Nanobody designs against a stress-response A/B barrel protein

The target was a stress-response A/B barrel domain-containing protein from Alphaproteobacteria.

Target sequence: MLLTRNRINRDVSAVTARPTLRHVVFFSAKDKADIPAIVEGLQLLSAIPHSTVFEVRQNNHRDALSSEVDVIVYAEFDSAEALSAYKADPLYEASIKAVRPLRDMRIAADF

Starting nanobody, numbered sequentially along the chain: QVQLQESGGGLVQAGGSLRLSCAASGRTFSIIFMGWFRQAPGKEREFVAAVSTKYGNIYNADSVKGRFTISRDNAKNTVSLQMNSLKPEDTAVYYCAAWVRTPTGYSLDTYWGQGTQVTVSS

Predicted starting complex, target first:
């Protein structure tokens, strides 16, 4: 009946290639009207050269169990040193200062 | 694609002022920010200031806050940097930059001018 499932094969294949370090940051806005300004302030970070992948996305709210997140930064790095250099860049501080008055929640995870 | 042309660099004594300008051409509608970076000899390029095209928000590095003022002429796609109270450590090649929307819209690509030298003598 369940012969169409090949979960075991995909699980083995999925282990083979991954970025060294993922940096994910979730934001909520104090006022939803400020979401575009938060996106803009975060997009400034795209010019910092140390990431290998960098995106700013808005939550599409497809998940029914959670609604707190408005904006997502997703980035990938080749090393912990690259992430440290990214955070030390003056552009990083400029972005934080622009976004902090507008955002309510900021939650980050690295993995 | 975007092209950027800087002008206004030069030699100035410490405490003096300079004004840099940069004009953008090409797909200027896709520009989200215009701004300035600088690179001193033996150092990595660093952010100085930027201004957004839609909202006019201004972003400054801490090292230049209060001394440098960025402004944009929206009608001409030109950005200027007024540099006051110049110090020898401000000596660098200054690059105009544009952050331009990628096709996906999830990130921006950065375009650079050729650079203009600013030298601050003590």
């Amino acid at each position: 009946m369940l012969l169409t499932r090949n979960r075991i094969n995909r699980d083995v294949s999925a282990v083979t290639a991954r970025p060294t370090l993922r940096h994910v940051v979730f934001f909520s806005a104090k006022d939803k009207a400020d979401i575009p300004a938060i996106v803009e302030g975060l997009q400034l970070l795209s010019a910092i050269p140390h990431s290998t992948v960098f995106e700013v996305r808005q939550n599409n709210h497809r998940d029914a169990l959670s609604s707190e997140v408005d904006v997502i930064v997703y980035a990938e790095f080749d090393s912990a040193e690259a992430l440290s250099a990214y955070k030390a860049d003056p552009l990083y501080e400029a972005s934080i200062k622009a976004v902090r008055p507008l955002r309510d929640m900021r939650i980050a995870a690295d993995f | 694609q975007v092209q950027l042309q800087e002008s206004g660099g030069g030699l100035v004594q410490a405490g003096g002022s300079l004004r840099l300008s940069c004009a953008a051409s090409g797909r200027t509608f896709s520009i989200i920010f215009m701004g300035w970076f600088r690179q001193a000899p033996g150092k990595e390029r660093e952010f100085v200031a930027a201004v957004s095209t839609k909202y006019g928000n201004i972003y400054n590095a801490d090292s230049v806050k209060g001394r440098f003022t960025i402004s944009r002429d929206n009608a001409k796609n030109t950005v200027s940097l007024q540099m006051n109270s110049l110090k020898p450590e401000d000596t660098a090649v200054y690059y105009c930059a544009a952050w331009v929307r990628t096709p996906t819209g999830y990130s921006l690509d950065t375009y650079w001018g050729q650079g203009t030298q600013v030298t601050v003598s003590s």

All structures and outcomes here were computed rather than measured, and reflect a model's assessment of the interface.

Design 1 introduced Asn57Arg in CDR2 of the starting nanobody, and the modelled interface improved. The asparagine had hydrogen bonded to target Glu40. Arginine gave up that bond, instead hydrogen bonding to the backbone of target Ala37 and Ala98 and resting against Ala98. These alanines lie in separate helical stretches, so the benefit probably came from a side chain long enough, and with enough donor groups, to bridge the two. This design became the current lead.

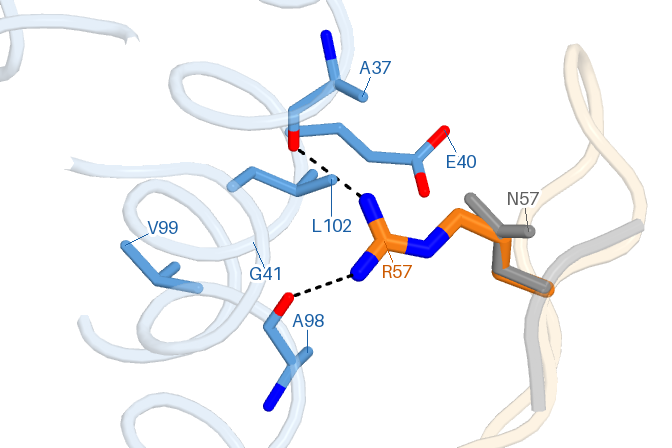
Asn57Arg near target Ala37, Glu40 and Ala98, with the old side chain in gray, the new one in orange and target residues in blue. In every panel, a dashed line is a polar contact in that particular model; the text follows the consensus of the predictions, so the two can differ.

Design 2 combined Tyr55Leu in CDR2 with Trp99Leu in CDR3, a pair predicted to be helpful. Tyr55 had lain against target Pro36 and Glu40, whereas leucine sat against Ala37 and Glu40. Leu99 preserved the tryptophan's contacts with target Leu44 and Ala47, but lost its hydrogen bond to the Leu44 backbone and its contact with target Leu91. Binder Thr110 also came away from target Ala47. Since contacts were lost overall, they did not readily explain the gain. Compact aliphatic side chains may have fitted these helical surfaces more comfortably than aromatic rings, though neither substitution was tested alone. Both were carried forward.

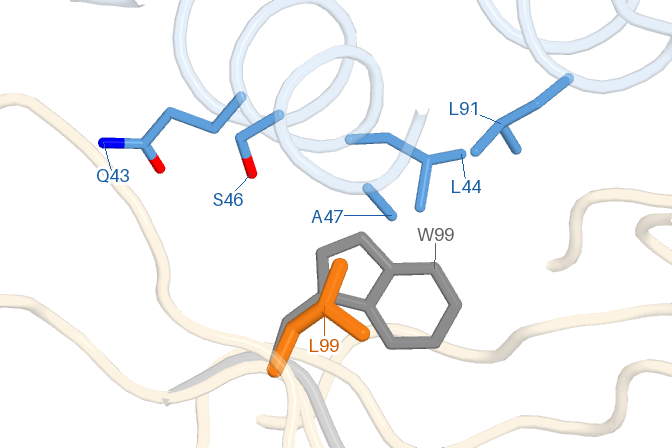
Trp99Leu beside target Leu44, Ala47 and Leu91.

With Arg57Leu in CDR2 and Tyr106Met in CDR3, the modelled interface of design 3 deteriorated relative to the current lead. Leu57 still touched target Ala37, but its side chain could not donate the bridging hydrogen bonds. Tyr106 had lain along a target strand, against Glu55 and the target's own Arg57, with a main-chain hydrogen bond to Val56. Methionine retained only the contact with target Arg57. Elsewhere, binder Tyr59 lost its hydrogen bond to target Glu40, binder Ser52 its packing on that glutamate, and binder Ser107 its bond to the backbone of target Phe54. A new contact between binder Leu55 and target Pro36 apparently did not compensate. Either substitution could have been responsible, and neither was kept.

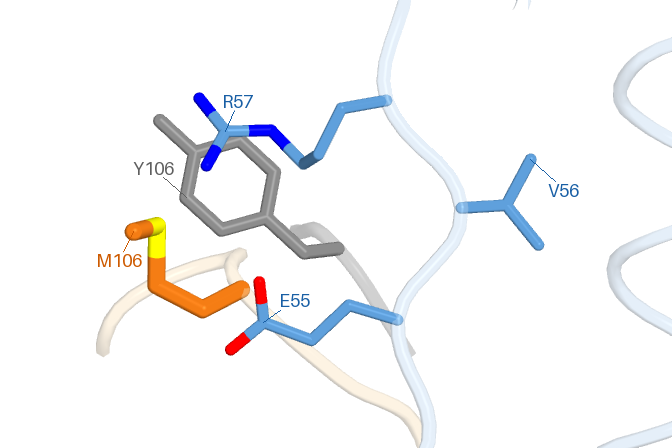
Tyr106Met beside target Glu55, Val56 and Arg57.

Design 4 paired the CDR2 reversion Leu55Tyr with Leu108Gln in CDR3 and was predicted to be harmful. Tyrosine returned to target Pro36 and Glu40. Gln108 kept the leucine's contact with target Gln43 and added packing and a hydrogen bond to target Ser46, while binder Ile32 also settled against Gln43. However, binder Leu99 lost contact with target Leu44 and Ala47, and binder Phe47 with target Ala94. The added polar contacts may have been worth less than the lost hydrophobic packing. The current lead stayed in place.

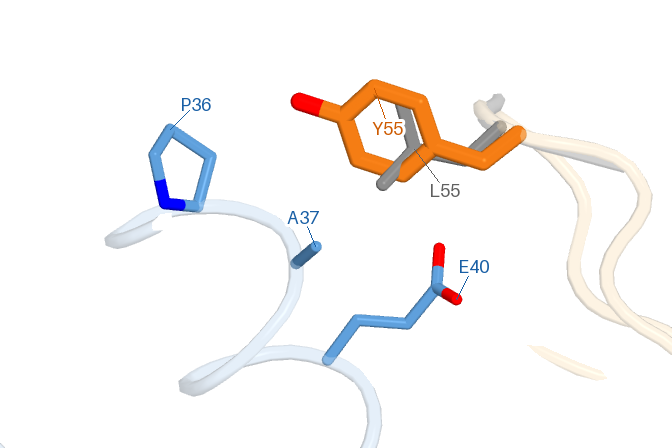
Leu55Tyr near target Pro36, Ala37 and Glu40.

Asp109Tyr in CDR3, tested in design 5, left the modelled interface essentially unchanged. Neither side chain made a lasting contact with the target, which probably explains why exchanging a charge for an aromatic ring mattered so little. The substitution was not carried forward.

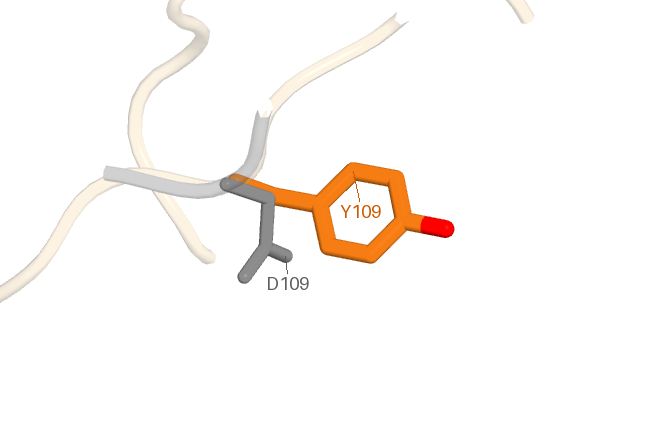
Asp109Tyr, with no target residue close enough to be drawn.

Design 6 carried Arg57Tyr in CDR2 and Tyr106Thr in CDR3, and the modelled interface deteriorated sharply. Tyr57 rested on target Ala37 without reproducing the arginine's hydrogen bonds. The short threonine had no stable contact with the target, so both the packing on the strand and the main-chain bond to target Val56 disappeared. Binder Tyr59 again lost its bond to target Glu40, although the backbone of binder Leu108 gained one to target Ser46. Loosening two separate parts of the interface at once plausibly accounted for the size of the loss. Both substitutions were discarded.

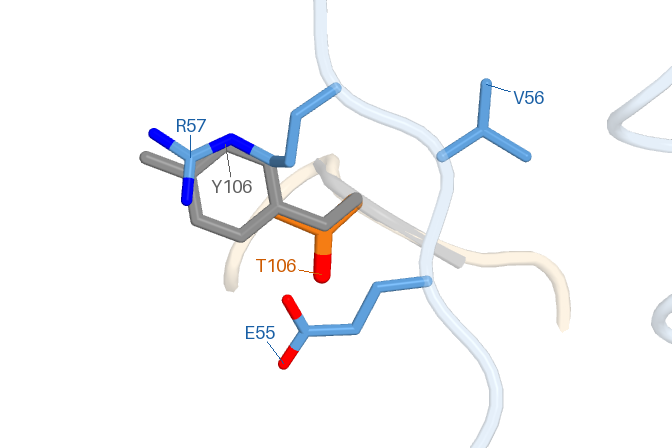
Tyr106Thr beside target Glu55, Val56 and Arg57.

In design 7, the CDR3 substitution Arg101Leu was predicted to be harmless, with no clear benefit. The arginine had no persistent partner on the target, and leucine only grazed target Gln43, presumably burying too little surface to matter. The current lead kept Arg101.

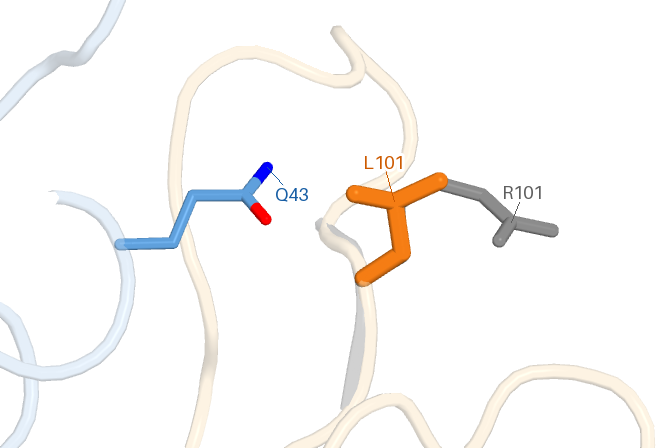
Arg101Leu near target Gln43.

Design 8 made the CDR2 substitution Thr53Ile, and the modelled interface held level. Although this position adjoins binder Ser52, which bonded to target Glu40, neither threonine nor isoleucine engaged the target consistently. The added hydrophobic surface seemed to have nothing to cover, and it was not adopted.

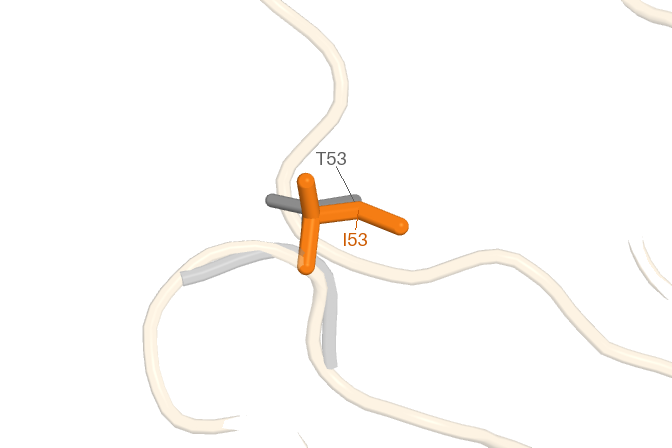
Thr53Ile, with no target residue within drawing range.

Arg57Glu and Tyr59Trp, both in CDR2, were together predicted to be very harmful in design 9. No reliable binding arrangement emerged, so the new side chains could not be assigned contacts. In the current lead, binder Arg57 bonded to the target backbone, while Tyr59 hydrogen bonded to target Glu40 and lay against target Gly41, Leu44 and Ala98. A glutamate carboxylate cannot donate to backbone carbonyls and might have been repelled by Glu40. Tryptophan is bulkier than tyrosine and lacks its hydroxyl. Either change could have upset this patch, and the pair was dropped.

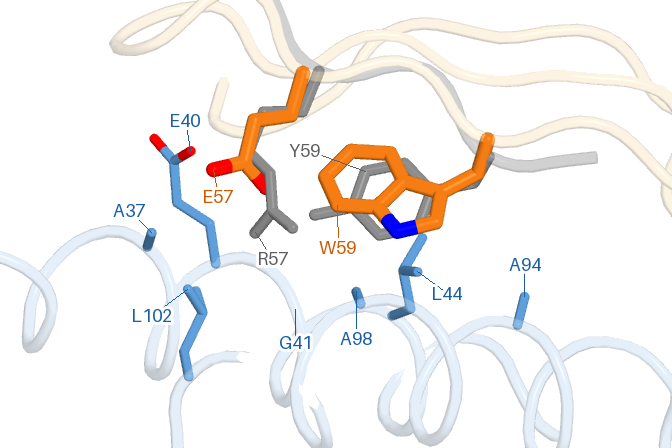
Tyr59Trp and Arg57Glu with target Ala37, Glu40, Gly41, Leu44 and Ala98.

Design 10 tested Tyr106His in CDR3, which was predicted to be harmless. Histidine preserved the packing against target Glu55 and Arg57 and the main-chain bond to target Val56, and it also hydrogen bonded to target Arg57. Unlike methionine and threonine, it offered a flat aromatic ring, which suggested that shape mattered more here than the tyrosine hydroxyl. The extra bond brought no evident advantage, and Tyr106 was retained.

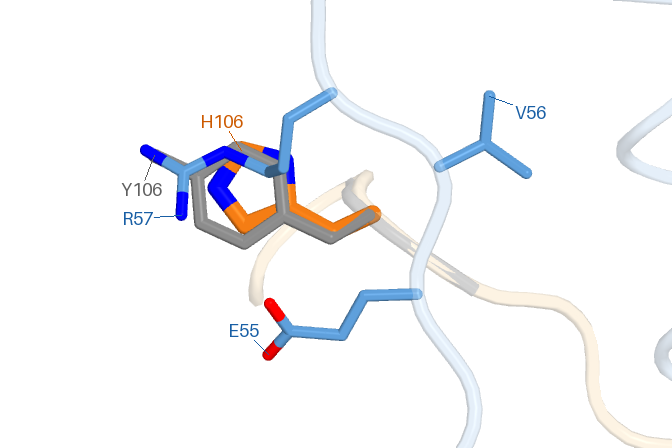
Tyr106His beside target Glu55, Val56 and Arg57.

When design 11 combined Arg57Glu in CDR2 with Leu108Phe in CDR3, the modelled interface deteriorated severely. The nanobody could not be placed on the target with confidence, leaving it unclear whether phenylalanine could take over the leucine's contact with target Gln43. Both designs containing Glu57 had now behaved this way, which pointed toward an unfavorable negative charge near target Glu40, although each carried a second substitution. The current lead was unchanged.

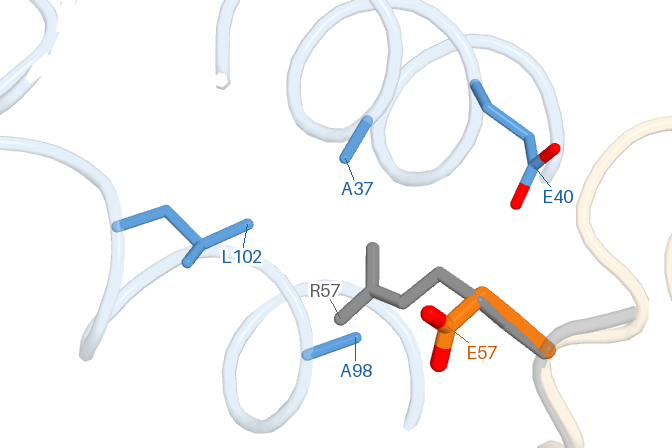
Arg57Glu, with the variant laid onto the earlier design's pose, near target Ala37, Glu40, Ala98 and Leu102.

Design 12, with Ser52Ile in CDR2 and Gly105Asn in CDR3, was predicted to be strongly harmful. Ser52 had both touched and hydrogen bonded to target Glu40, and isoleucine kept only the packing. Nearby, binder Phe33 lost its contact with Glu40, Tyr59 its bond to Glu40, and binder Arg57 its bond to target Ala98. Gly105 had only brushed target Gln43, and asparagine found no steady partner. The clustering of losses suggested that a branched, nonpolar residue had disturbed the network around Glu40, but replacing a flexible glycine might also have altered CDR3. Neither substitution was kept.

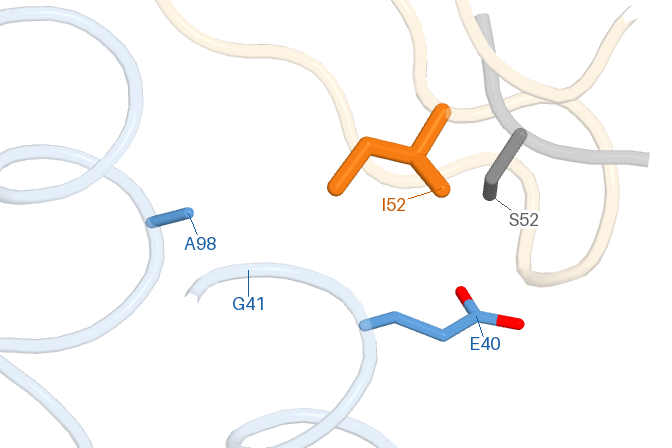
Ser52Ile near target Glu40, Gly41 and Ala98.

Phe29Ser in CDR1 made no appreciable difference to the modelled interface in design 13. Position 29 had no sustained target contact with either residue, consistent with its tolerance of such a large change in size and polarity. Phe29 stayed.

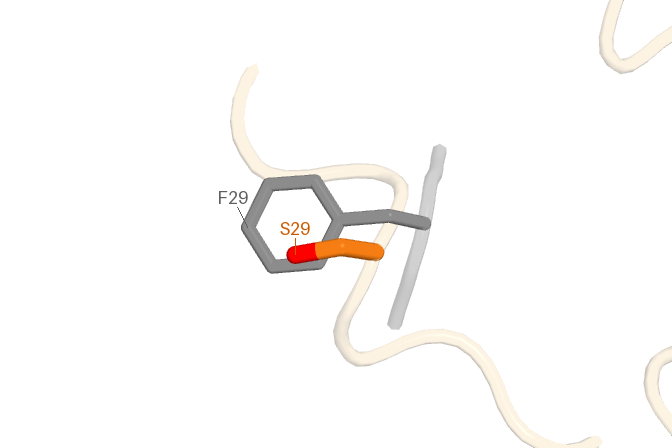
Phe29Ser, with no target residue near enough to be shown.

Design 14 brought together Arg57Ser in CDR2 and Leu99Phe in CDR3, and the modelled interface deteriorated. Serine hydrogen bonded to target Glu40, as the original asparagine had, in place of the bridge between target Ala37 and Ala98. Phenylalanine contacted target Leu44 and Ala47, just as leucine did. Given design 1, loss of the arginine bridge was the likelier cause, though a cost from the larger ring at position 99 could not be excluded. The pair was set aside.

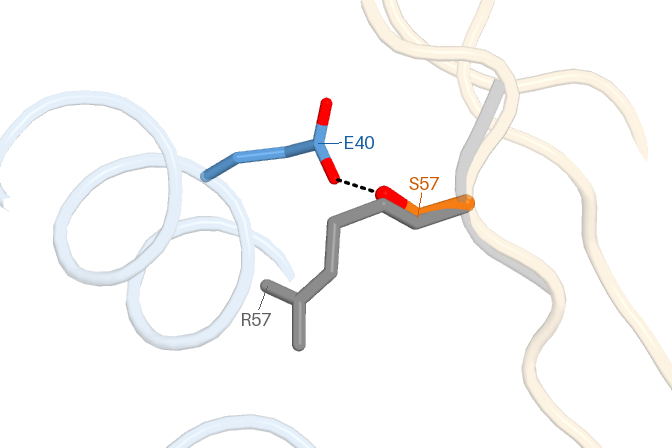
Arg57Ser near target Glu40, with the old binder laid onto the new pose.

On its own, Ser52Tyr in CDR2 was predicted to be very harmful in design 15. The ring spread over target Glu40, Gly41, Leu44 and Ala98, but the serine's hydrogen bond was gone and the nanobody shifted on the target. Binder Phe37 now met target Pro90, binder Phe47 traded target Leu91 for Lys97, and binder Arg57 formed a salt bridge with target Asp34 while losing its bond to Ala98. Binder Phe33 also left Glu40. The new tyrosine touched surface that binder Tyr59 covered in the current lead, so crowding probably forced the shift. Together with design 12, this suggested that position 52 needed a small polar side chain, and Ser52 was retained.

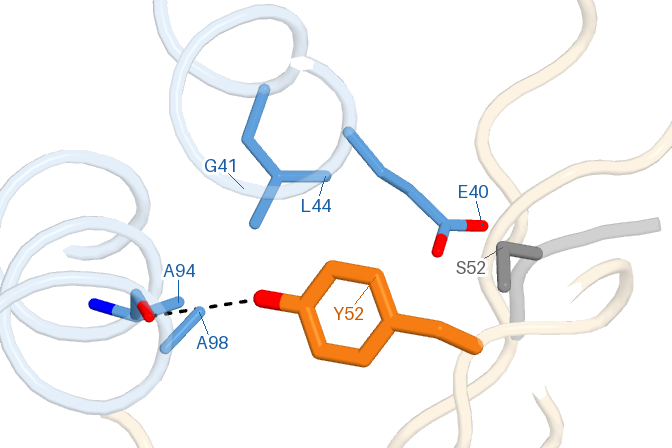
Ser52Tyr with target Glu40, Gly41, Leu44, Ala94 and Ala98.

Design 16 combined Ile32Lys in CDR1 with Lys54Glu in CDR2, and the modelled interface improved. Residue 32 only skimmed target Gln43 before and after, and residue 54 had no stable target contact in either form. The contacts therefore did not explain the result. Longer-range electrostatics or a change in loop preferences were possible, but neither substitution could be credited separately. Both were carried forward.

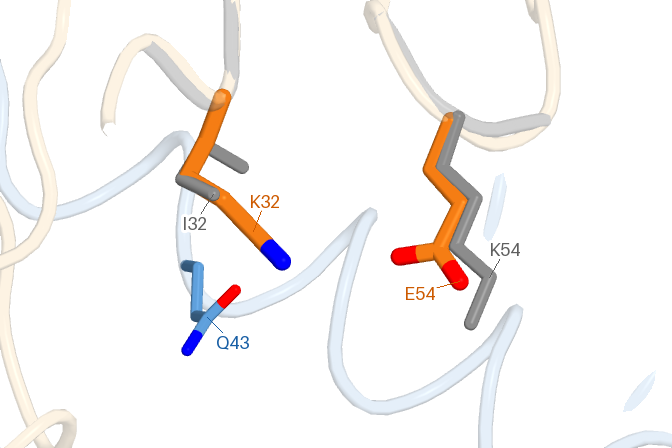
Ile32Lys and Lys54Glu, shown with target Gln43.

Design 16 was the best overall, carrying Ile32Lys, Lys54Glu, Tyr55Leu, Asn57Arg and Trp99Leu. Its interface was modelled with confidence and was predicted to be much better than that of the starting nanobody.

Final sequence: QVQLQESGGGLVQAGGSLRLSCAASGRTFSIKFMGWFRQAPGKEREFVAAVSTELGRIYNADSVKGRFTISRDNAKNTVSLQMNSLKPEDTAVYYCAALVRTPTGYSLDTYWGQGTQVTVSS

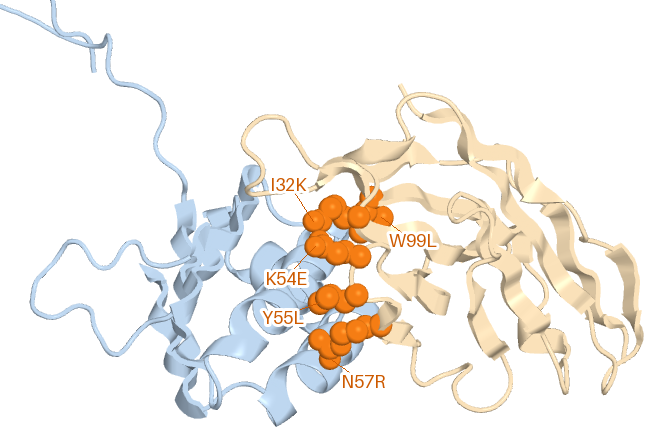
The whole final complex, with the target in pale blue, the binder in pale orange and side chains that differ from the start as orange spheres.

Against this target, the predictions favored a closely fitted polar network around target Glu40, with a small hydroxyl side chain at binder position 52 and a tyrosine at 59 both bonding to it. Beside them, they favored a long hydrogen bond donor at position 57, where arginine reached the backbone of target Ala37 and Ala98. Hydrophobic side chains covered the neighboring helices: binder Phe33 on target Glu40, Gln43 and Leu44, Leu55 on Ala37 and Glu40, Leu99 on Leu44 and Ala47, and Leu108 on Gln43. The leucines at 55 and 99 were favored as a pair. In the framework, Phe37 and Phe47 met target Leu91 and Asp62 formed a salt bridge with target Lys97, though these positions were never varied. Along the target strand, the predictions supported an aromatic ring at binder position 106, either tyrosine or histidine, with its main chain bonded to target Val56 and the adjacent Ser107 bonded to the backbone of target Phe54.

The predictions disfavored bulk at binder position 52 and every design that replaced its Arg57, with large losses in both that placed glutamate there. Designs with a nonaromatic residue at 106 also fared poorly, although these changes, like the replacements of Arg57, were only seen in pairs. Single substitutions at binder positions 29, 53, 101 and 109, which had little or no target contact, offered no predicted gain, and new contacts did not pay when they came at the expense of the Glu40 network or the hydrophobic packing beside it.